# Interface mutations in a minibinder against a Clostridium phage head-tail joining family protein

Target, a phage head-tail joining family protein from Clostridium: MQEIEIFRNGLNEYNEKINDLYVSTIEGYYSLGKNLISINYTDAGAINKNYNEMLSVMITEDSKKVKKDDYFSLDDIKYRIINIQNVEGVYMDLTLERV

Starting binder, 93 residues: NSLEEKEELSPSEKLLTQITELLLFRKIMKKRFLRDVKQFEKAIKKLEKGGKGAEEDIRELRRLMKRLIRNYKPFEKHFEKKLERLEKELESQ

In silico complex, binder last:
């Protein structure tokens, strides 16, 4: 479990963009996405590597605040949340995209 | 963990629910951990057999796999600590 600070971009009361608005701190578990890692070779021999990254978090008052397009950093890599799947009301799977 | 239920014990039922949900999450994340390690190993072996120019891809997958393995023991320890706290609170009911 890692303690992760979630941020969001928004607007102030003057409709000006504000970056890095703090949303919440959550405890998340990093994993691969539900799709398996696939390695494909093109006709020219180039390599296509495909996998997804995911953060799983138990549903709490803090994690409920998290929304699509929120972002965070993990081990010096920035991630944007591109999808949120609620699993039986127990935890959420957050699909990630590196930014 | 002896589970004793009374029809009117809402606080105890809330604690049991929290414990059950923690155990479910731990079980699923453990399964994902084991699956993910196997997936990294399989992908790395395929890249090693498949040819030249894959060195950077192999390094990336190894880095991600090492990160996953490094973080698994703290995950288990965190869960055990949290579960122990909830079980003690349940016993005090």
């Amino acid at each position: 479990m890692q303690e992760i600070e979630i941020f969001r971009n928004g607007l102030n009361e003057y409709n000006e963009k504000i970056n890095d608005l703090y949303v919440s701190t959550i405890e998340g578990y990093y994993s691969l996405g539900k799709n398996l890692i696939s390695i494909n070779y093109t006709d020219a021999g180039a390599i296509n590597k495909n996998y997804n990254e995911m953060l799983s978090v138990m549903i709490t008052e803090d994690s409920k605040k998290v929304k699509k397009d929120d972002y965070f950093s993990l081990d010096d890599i920035k991630y944007r949340i591109i999808n949120i799947q609620n699993v039986e009301g127990v935890y959420m799977d957050l699909t990630l995209e590196r930014v | 963990n002896s589970l004793e239920e009374k029809e009117e014990l809402s606080p105890s039922e809330k604690l049991l629910t929290q414990i059950t949900e923690l155990l479910l999450f731990r079980k699923i994340m453990k399964k994902r951990f084991l699956r993910d390690v196997k997936q990294f190993e399989k992908a790395i072996k395929k890249l090693e057999k498949g040819g030249k120019g894959a060195e950077e891809d192999i390094r990336e997958l190894r880095r991600l796999m090492k990160r996953l393995i490094r973080n698994y023991k703290p995950f288990e320890k965190h869960f055990e600590k949290k579960l122990e706290r909830l079980e003690k609170e349940l016993e005090s009911q």

The binder's two helices lay across target strands bearing Y29, Y30, I39, Y51, S56, M58 and Y91, and met the target's N-terminus and L32–I37 loop. All structures and effects reported here are unverified predictions from a structural model. Each variant mutated the reference, the best binder so far, which was initially the starting design.

## Helix 1 and the target's strands

The first variant combined M to E at position 29 with A to I at position 43. M29 had rested on target Y29, S56 and Y91, and A43 on target I37 and I39. This form was predicted to grip the target far less tightly. E29 hydrogen-bonded to S56 but lost Y91 and sat near target D93, while I43 kept only I39. A carboxylate probably suited this aromatic, acid-flanked patch poorly, though neither mutation was tested alone.

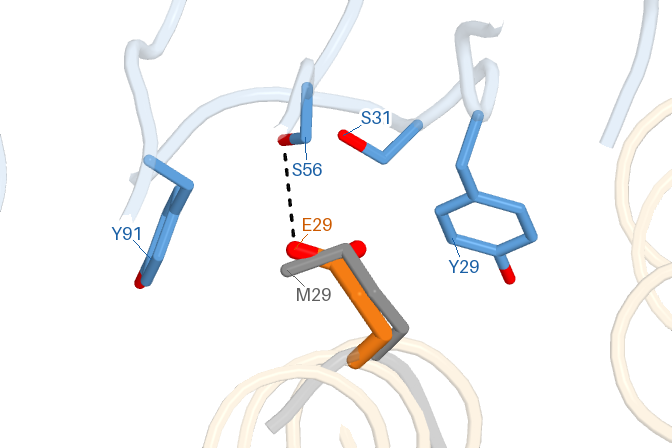
M to E at position 29 near target Y29, S56 and Y91, with the old side chain gray, the new one orange and target residues blue. The close-ups each come from a single predicted structure, whose polar contacts are dashed; the description keeps to bonds found in a majority of the models.

F to L at position 25 was paired with Q to Y at position 39. F25 had spanned target M1, S56, V57, M58 and Y91, while Q39 had touched target L36 and I37 and bonded to the I37 backbone. The variant was a far weaker binder in the model. It could not be placed reliably on the target, so no new contacts could explain the result.

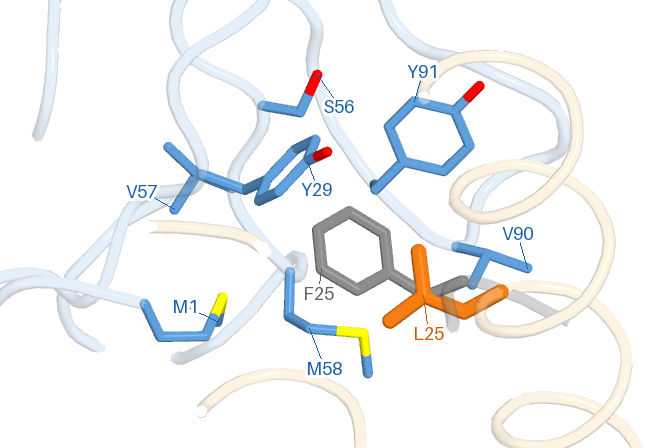
F to L at position 25, with target M1, S56, M58 and Y91.

R to T at position 32 replaced a residue that had hydrogen-bonded to target S56 and formed a salt bridge with target D93. The mutation rendered the modelled binder less sticky. T32 only grazed target S31, and was probably too short to find substitute partners.

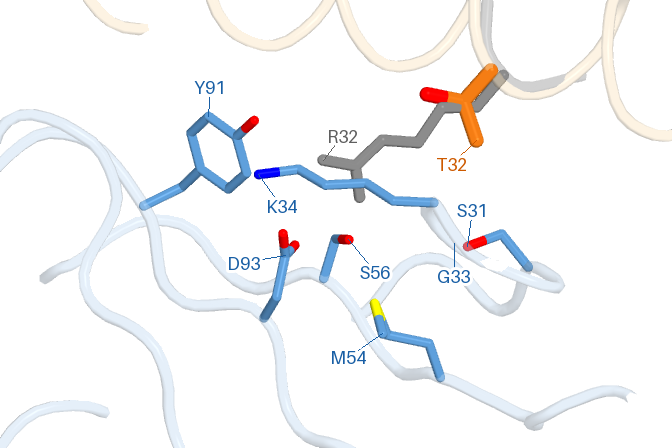
R to T at position 32, with target S31, S56 and D93.

## Contacts along both helices

R to H at position 32 came with R to M at position 67. R32 had engaged target S56 and D93. R67 had lain against target Y30, bonded to Y79 and paired with E53 and D75, despite nearby R98. The predicted grip was much looser. H32 scarcely reached target Y91, and M67 retained only Y30. Losing both sets of polar contacts was the likely cost.

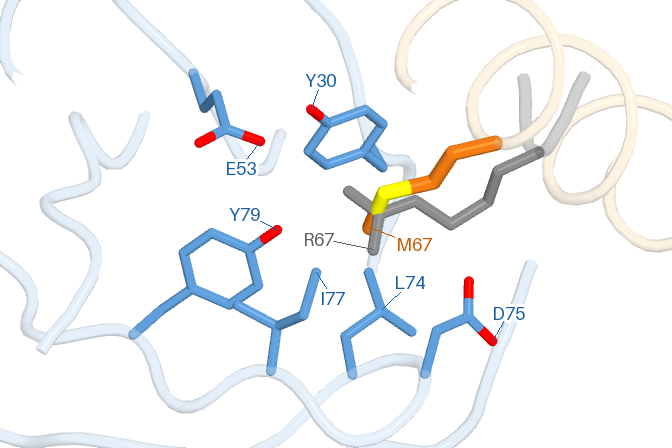
R to M at position 67, with target Y30, E53, D75 and Y79.

L to F at position 22 accompanied F to Y at position 75. L22 had contacted target M58, and F75 target M1 and Y29. The result was a weaker predicted binder. F22 kept M58, whereas Y75 held M1 but lost Y29. The added hydroxyl may have displaced the ring, although the bulkier F22 could also have contributed.

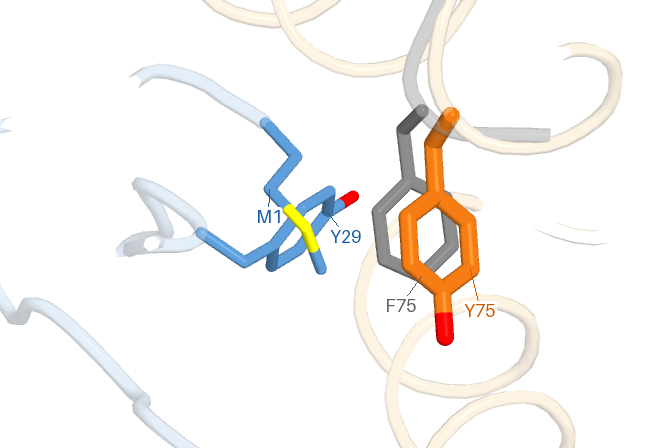
F to Y at position 75, with target M1 and Y29.

K to R at position 46 was combined with L to A at position 61. K46 had leaned on target I39 and bonded to its backbone, and L61 had rested against target K49. The pair lowered computed stickiness. R46 merely brushed target I39, N40 and Y41, and A61 hardly reached I39. Preserving charge apparently did not preserve the hydrogen bond, and alanine offered less packing surface.

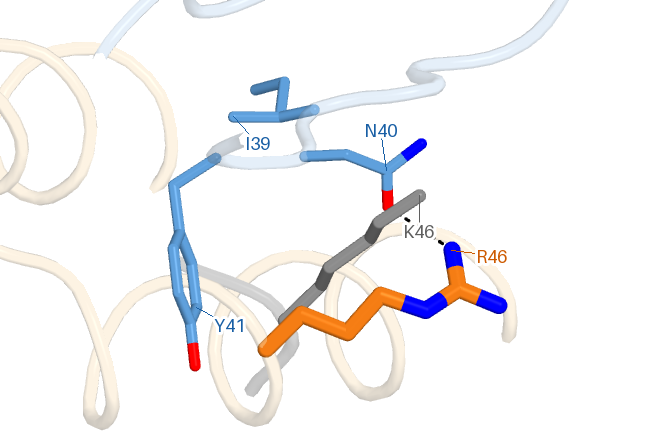
K to R at position 46, with target I39, N40 and Y41.

F to E at position 75 altered the side chain lying against target M1 and Y29. This form was expected to grip far less tightly. E75 still touched both, but a charged group probably made a poor substitute for a ring on that largely nonpolar surface.

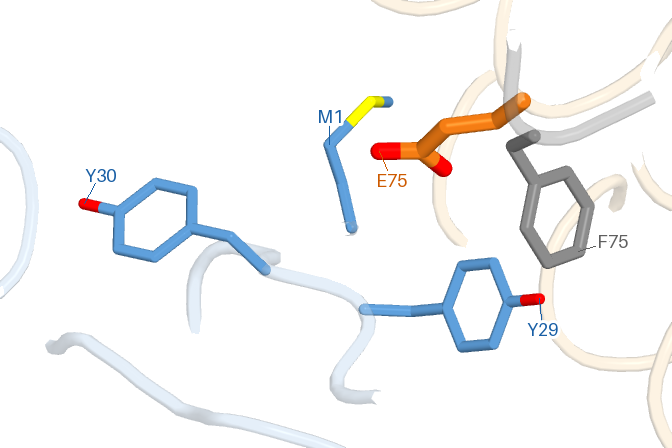
F to E at position 75, with target M1, Y29 and Y30.

F to L at position 25 was next paired with H to D at position 78. F25 had covered the patch around target M58 and Y91, and H78 had touched target M1 and bonded to E27. The model gave a much weaker binder. L25 kept only M58 and Y91, and D78 placed a negative charge beside E27. Reduced coverage and repulsion were both plausible causes.

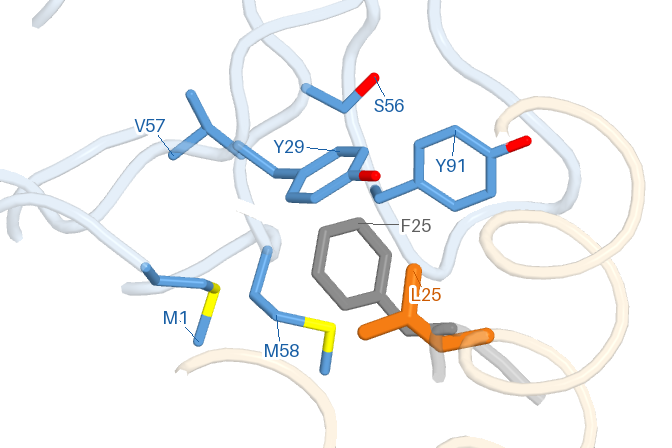
F to L at position 25, with target M1, S56, M58 and Y91.

I to L at position 28 came with L to T at position 64. I28 had contacted target Y91, and L64 target Y51. These mutations left the binder less sticky in the prediction. L28 kept Y91, T64 shifted to target Y30, and binder F25 lost target V57. The contacts did not identify which mutation mattered.

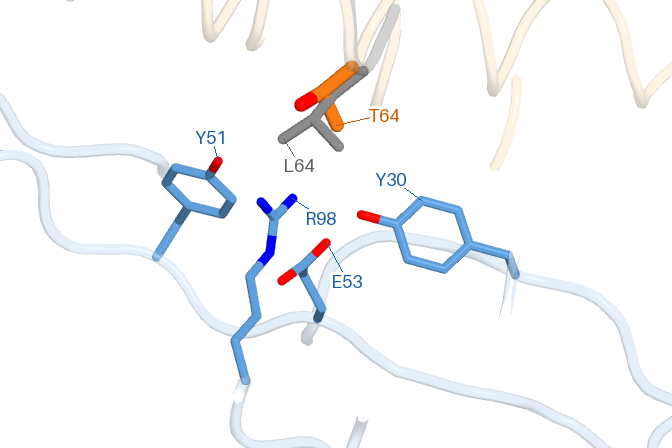
L to T at position 64, with target Y30 and Y51.

## The surface around target Y30 and L32

D to N at position 36 was combined with N to H at position 71. D36 had touched target L32 and bonded to its backbone, while N71 had only skimmed target M1 and Q2. This form was predicted to grip more tightly, and it became the reference. N36 kept the L32 contacts without a charge. H71 settled against target Y30 and L74 and hydrogen-bonded to D75, and binder L68 gained target S31 and L32. The imidazole's mix of flat surface and polarity plausibly helped, but its effect was not separated from that of N36.

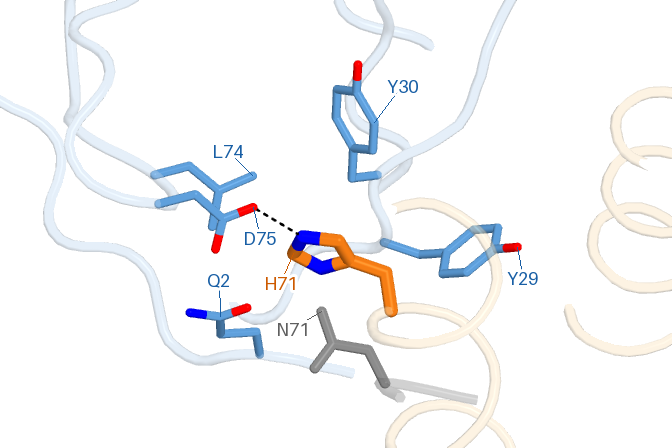
N to H at position 71, with target Y30, L74 and D75.

E to A at position 91 changed a helix 2 residue with no persistent target contact. The variant was about as effective a binder in the model. A91 also stayed clear of the target, consistent with a position outside the interface.

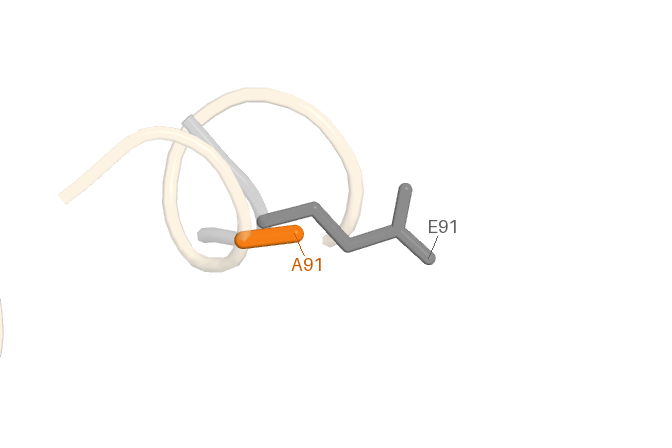
E to A at position 91, with no target residue close enough to be drawn.

L to S at position 64 shortened the side chain resting on target Y51. Predicted stickiness hardly changed. S64 made only marginal contact, but binder F40 now reached Y51 and may have compensated.

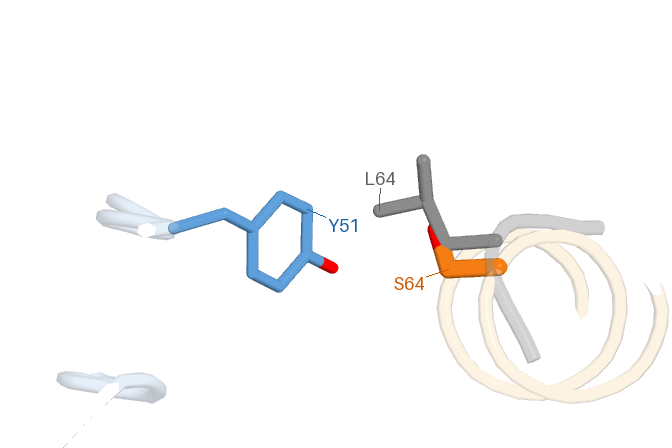
L to S at position 64, with target Y51.

F to L at position 40 altered a residue that had lain against target L32 and L36. The leucine form gripped more tightly in the model and became the reference. L40 contacted L32 and I37, binder R32 gained target G33, and binder N36 and Q39 added hydrogen bonds to the backbone of target G33 and I37, respectively. The smaller hydrophobic side chain probably let the loop fit more closely against helix 1.

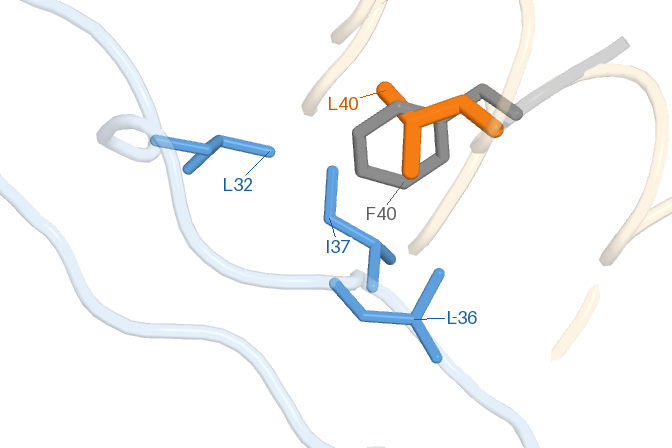
F to L at position 40, with target L32, L36 and I37.

## The interface rim

A to Y at position 54, in the binder's loop, accompanied P to T at position 74. A54 had just reached target I47, and P74 target M1. The variant was predicted to bind about equally well. Y54 lay against target Y41 and I47, and T74 made a backbone hydrogen bond with M1. Binder E60 and H78 lost their bonds to target Y51 and E27, possibly offsetting these gains.

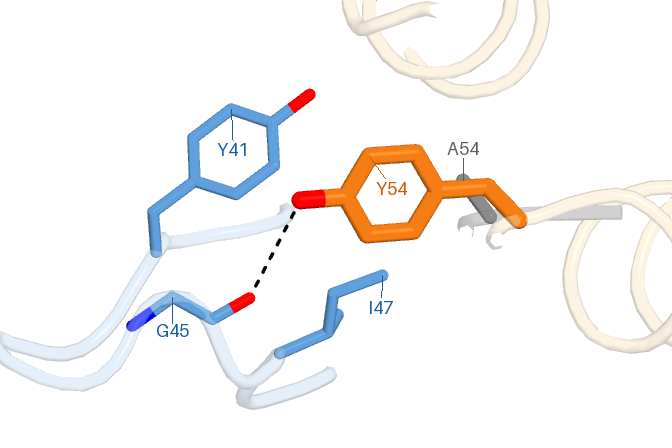
A to Y at position 54, with target Y41 and I47.

Y to F at position 72 was also paired with P to T at position 74. Y72 had rested on target Y29, and P74 had grazed target M1. The modelled binder was essentially no more or less sticky. F72 kept Y29 and T74 stayed marginal, suggesting that the tyrosine hydroxyl was dispensable.

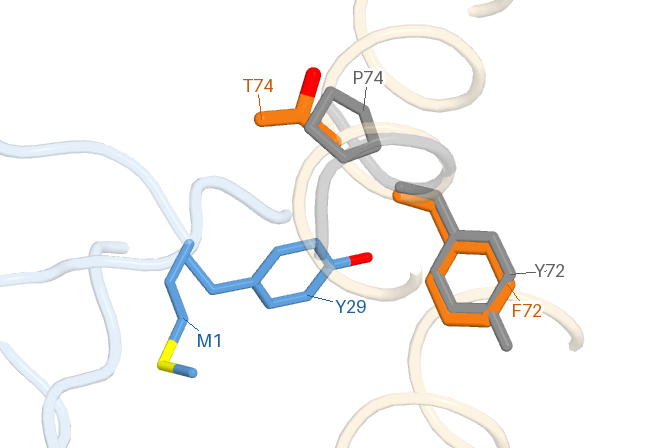
Y to F at position 72 and P to T at position 74, with target M1 and Y29.

K to A at position 82 replaced a salt-bridge partner of target E27. The computed grip was about as tight. A82 had no lasting contact, so the bridge probably contributed little, as is common for ion pairs exposed to water.

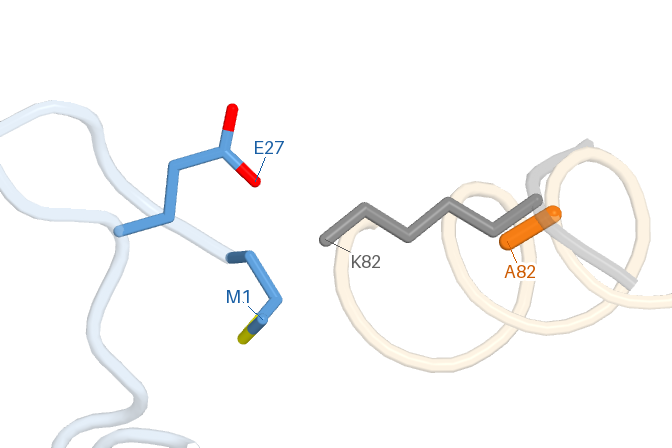
K to A at position 82, with target M1 and E27.

A to Y at position 43 came with P to D at position 74. A43 had contacted target I39, and P74 had lightly touched target M1. This was a comparable binder by prediction. Y43 still met only I39, and D74 bonded to M1 through its backbone. Neither side chain appeared to find a new partner.

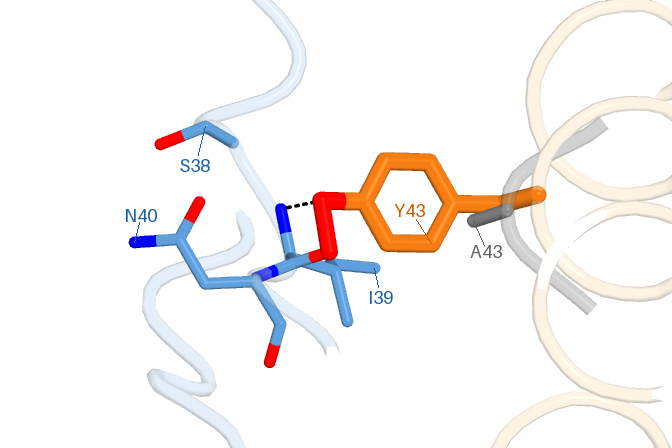
A to Y at position 43, with target S38, I39 and N40.

## The region of target G33, K34 and D93

R to Y at position 32 was combined with L to S at position 68. R32 had touched target S31 and G33 besides engaging S56 and D93, and L68 had covered target Y30, S31 and L32. Expected stickiness stayed about level. Y32 lay along target G33, K34 and D93 and hydrogen-bonded to D93, while S68 only brushed target Y29 and L32. Tyrosine's reach may have supplied the substitute contacts that threonine had lacked.

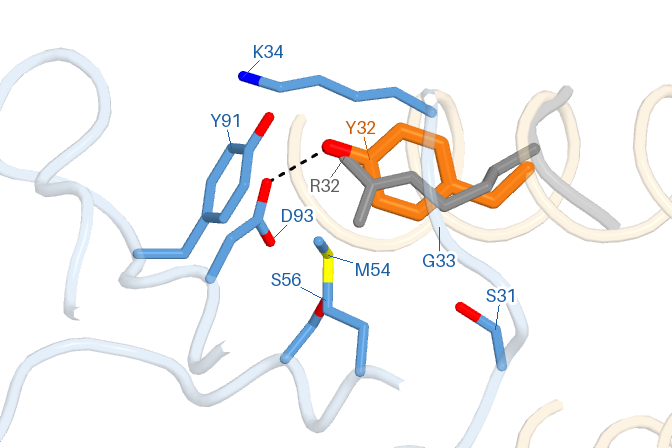
R to Y at position 32, with target G33, K34 and D93.

R to E at position 32 accompanied R to H at position 70. The arginines had formed salt bridges with target D93 and D75, respectively. This form was predicted to grip about as tightly. E32 touched target G33 and paired with K34, which may have balanced repulsion from D93. H70 made no sustained contact.

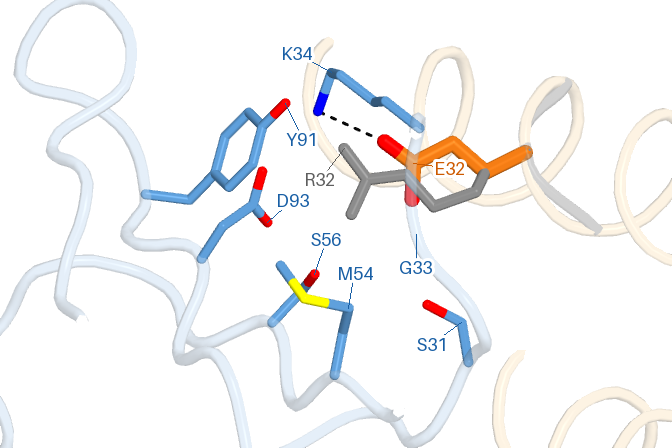
R to E at position 32, with target G33, K34 and D93.

## The resulting complex

The best design carried D to N at position 36, F to L at position 40 and N to H at position 71. It was predicted to bind more strongly than the starting design, with a confidently modelled interface.

Final binder: NSLEEKEELSPSEKLLTQITELLLFRKIMKKRFLRNVKQLEKAIKKLEKGGKGAEEDIRELRRLMKRLIRHYKPFEKHFEKKLERLEKELESQ

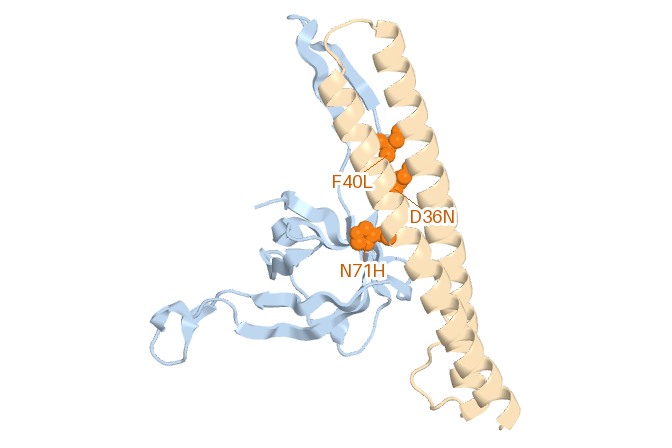
The final complex, with the target pale blue, the binder pale orange and side chains that differ from the start as orange spheres.

## What the target wants from a binder

The predictions favored nonpolar cover for target M1, Y29, M58 and Y91, supplied by binder F25, M29 and F75. Leucine was preferred to phenylalanine at position 40, where it met the target's L32–I37 loop alongside backbone hydrogen bonds from binder N36 and Q39. H71, introduced together with N36, combined packing on target Y30 and L74 with a bond to D75. Position 32 seemed to need a side chain that reached a polar partner, target D93 or K34, rather than a particular charge. Binder K46, L61 and R67 appeared worth retaining, though each was changed only in a pair.

The predictions argued against glutamate at position 75 and threonine at position 32. With less certainty, because the mutations were paired, they also disfavored leucine at position 25 and acids at positions 29 and 78, near target D93 and E27. Positions 54, 70, 74, 82 and 91, along with serine at 64 or 68, tolerated the changes tried, and extra rim contacts brought no clear gain in predicted binding.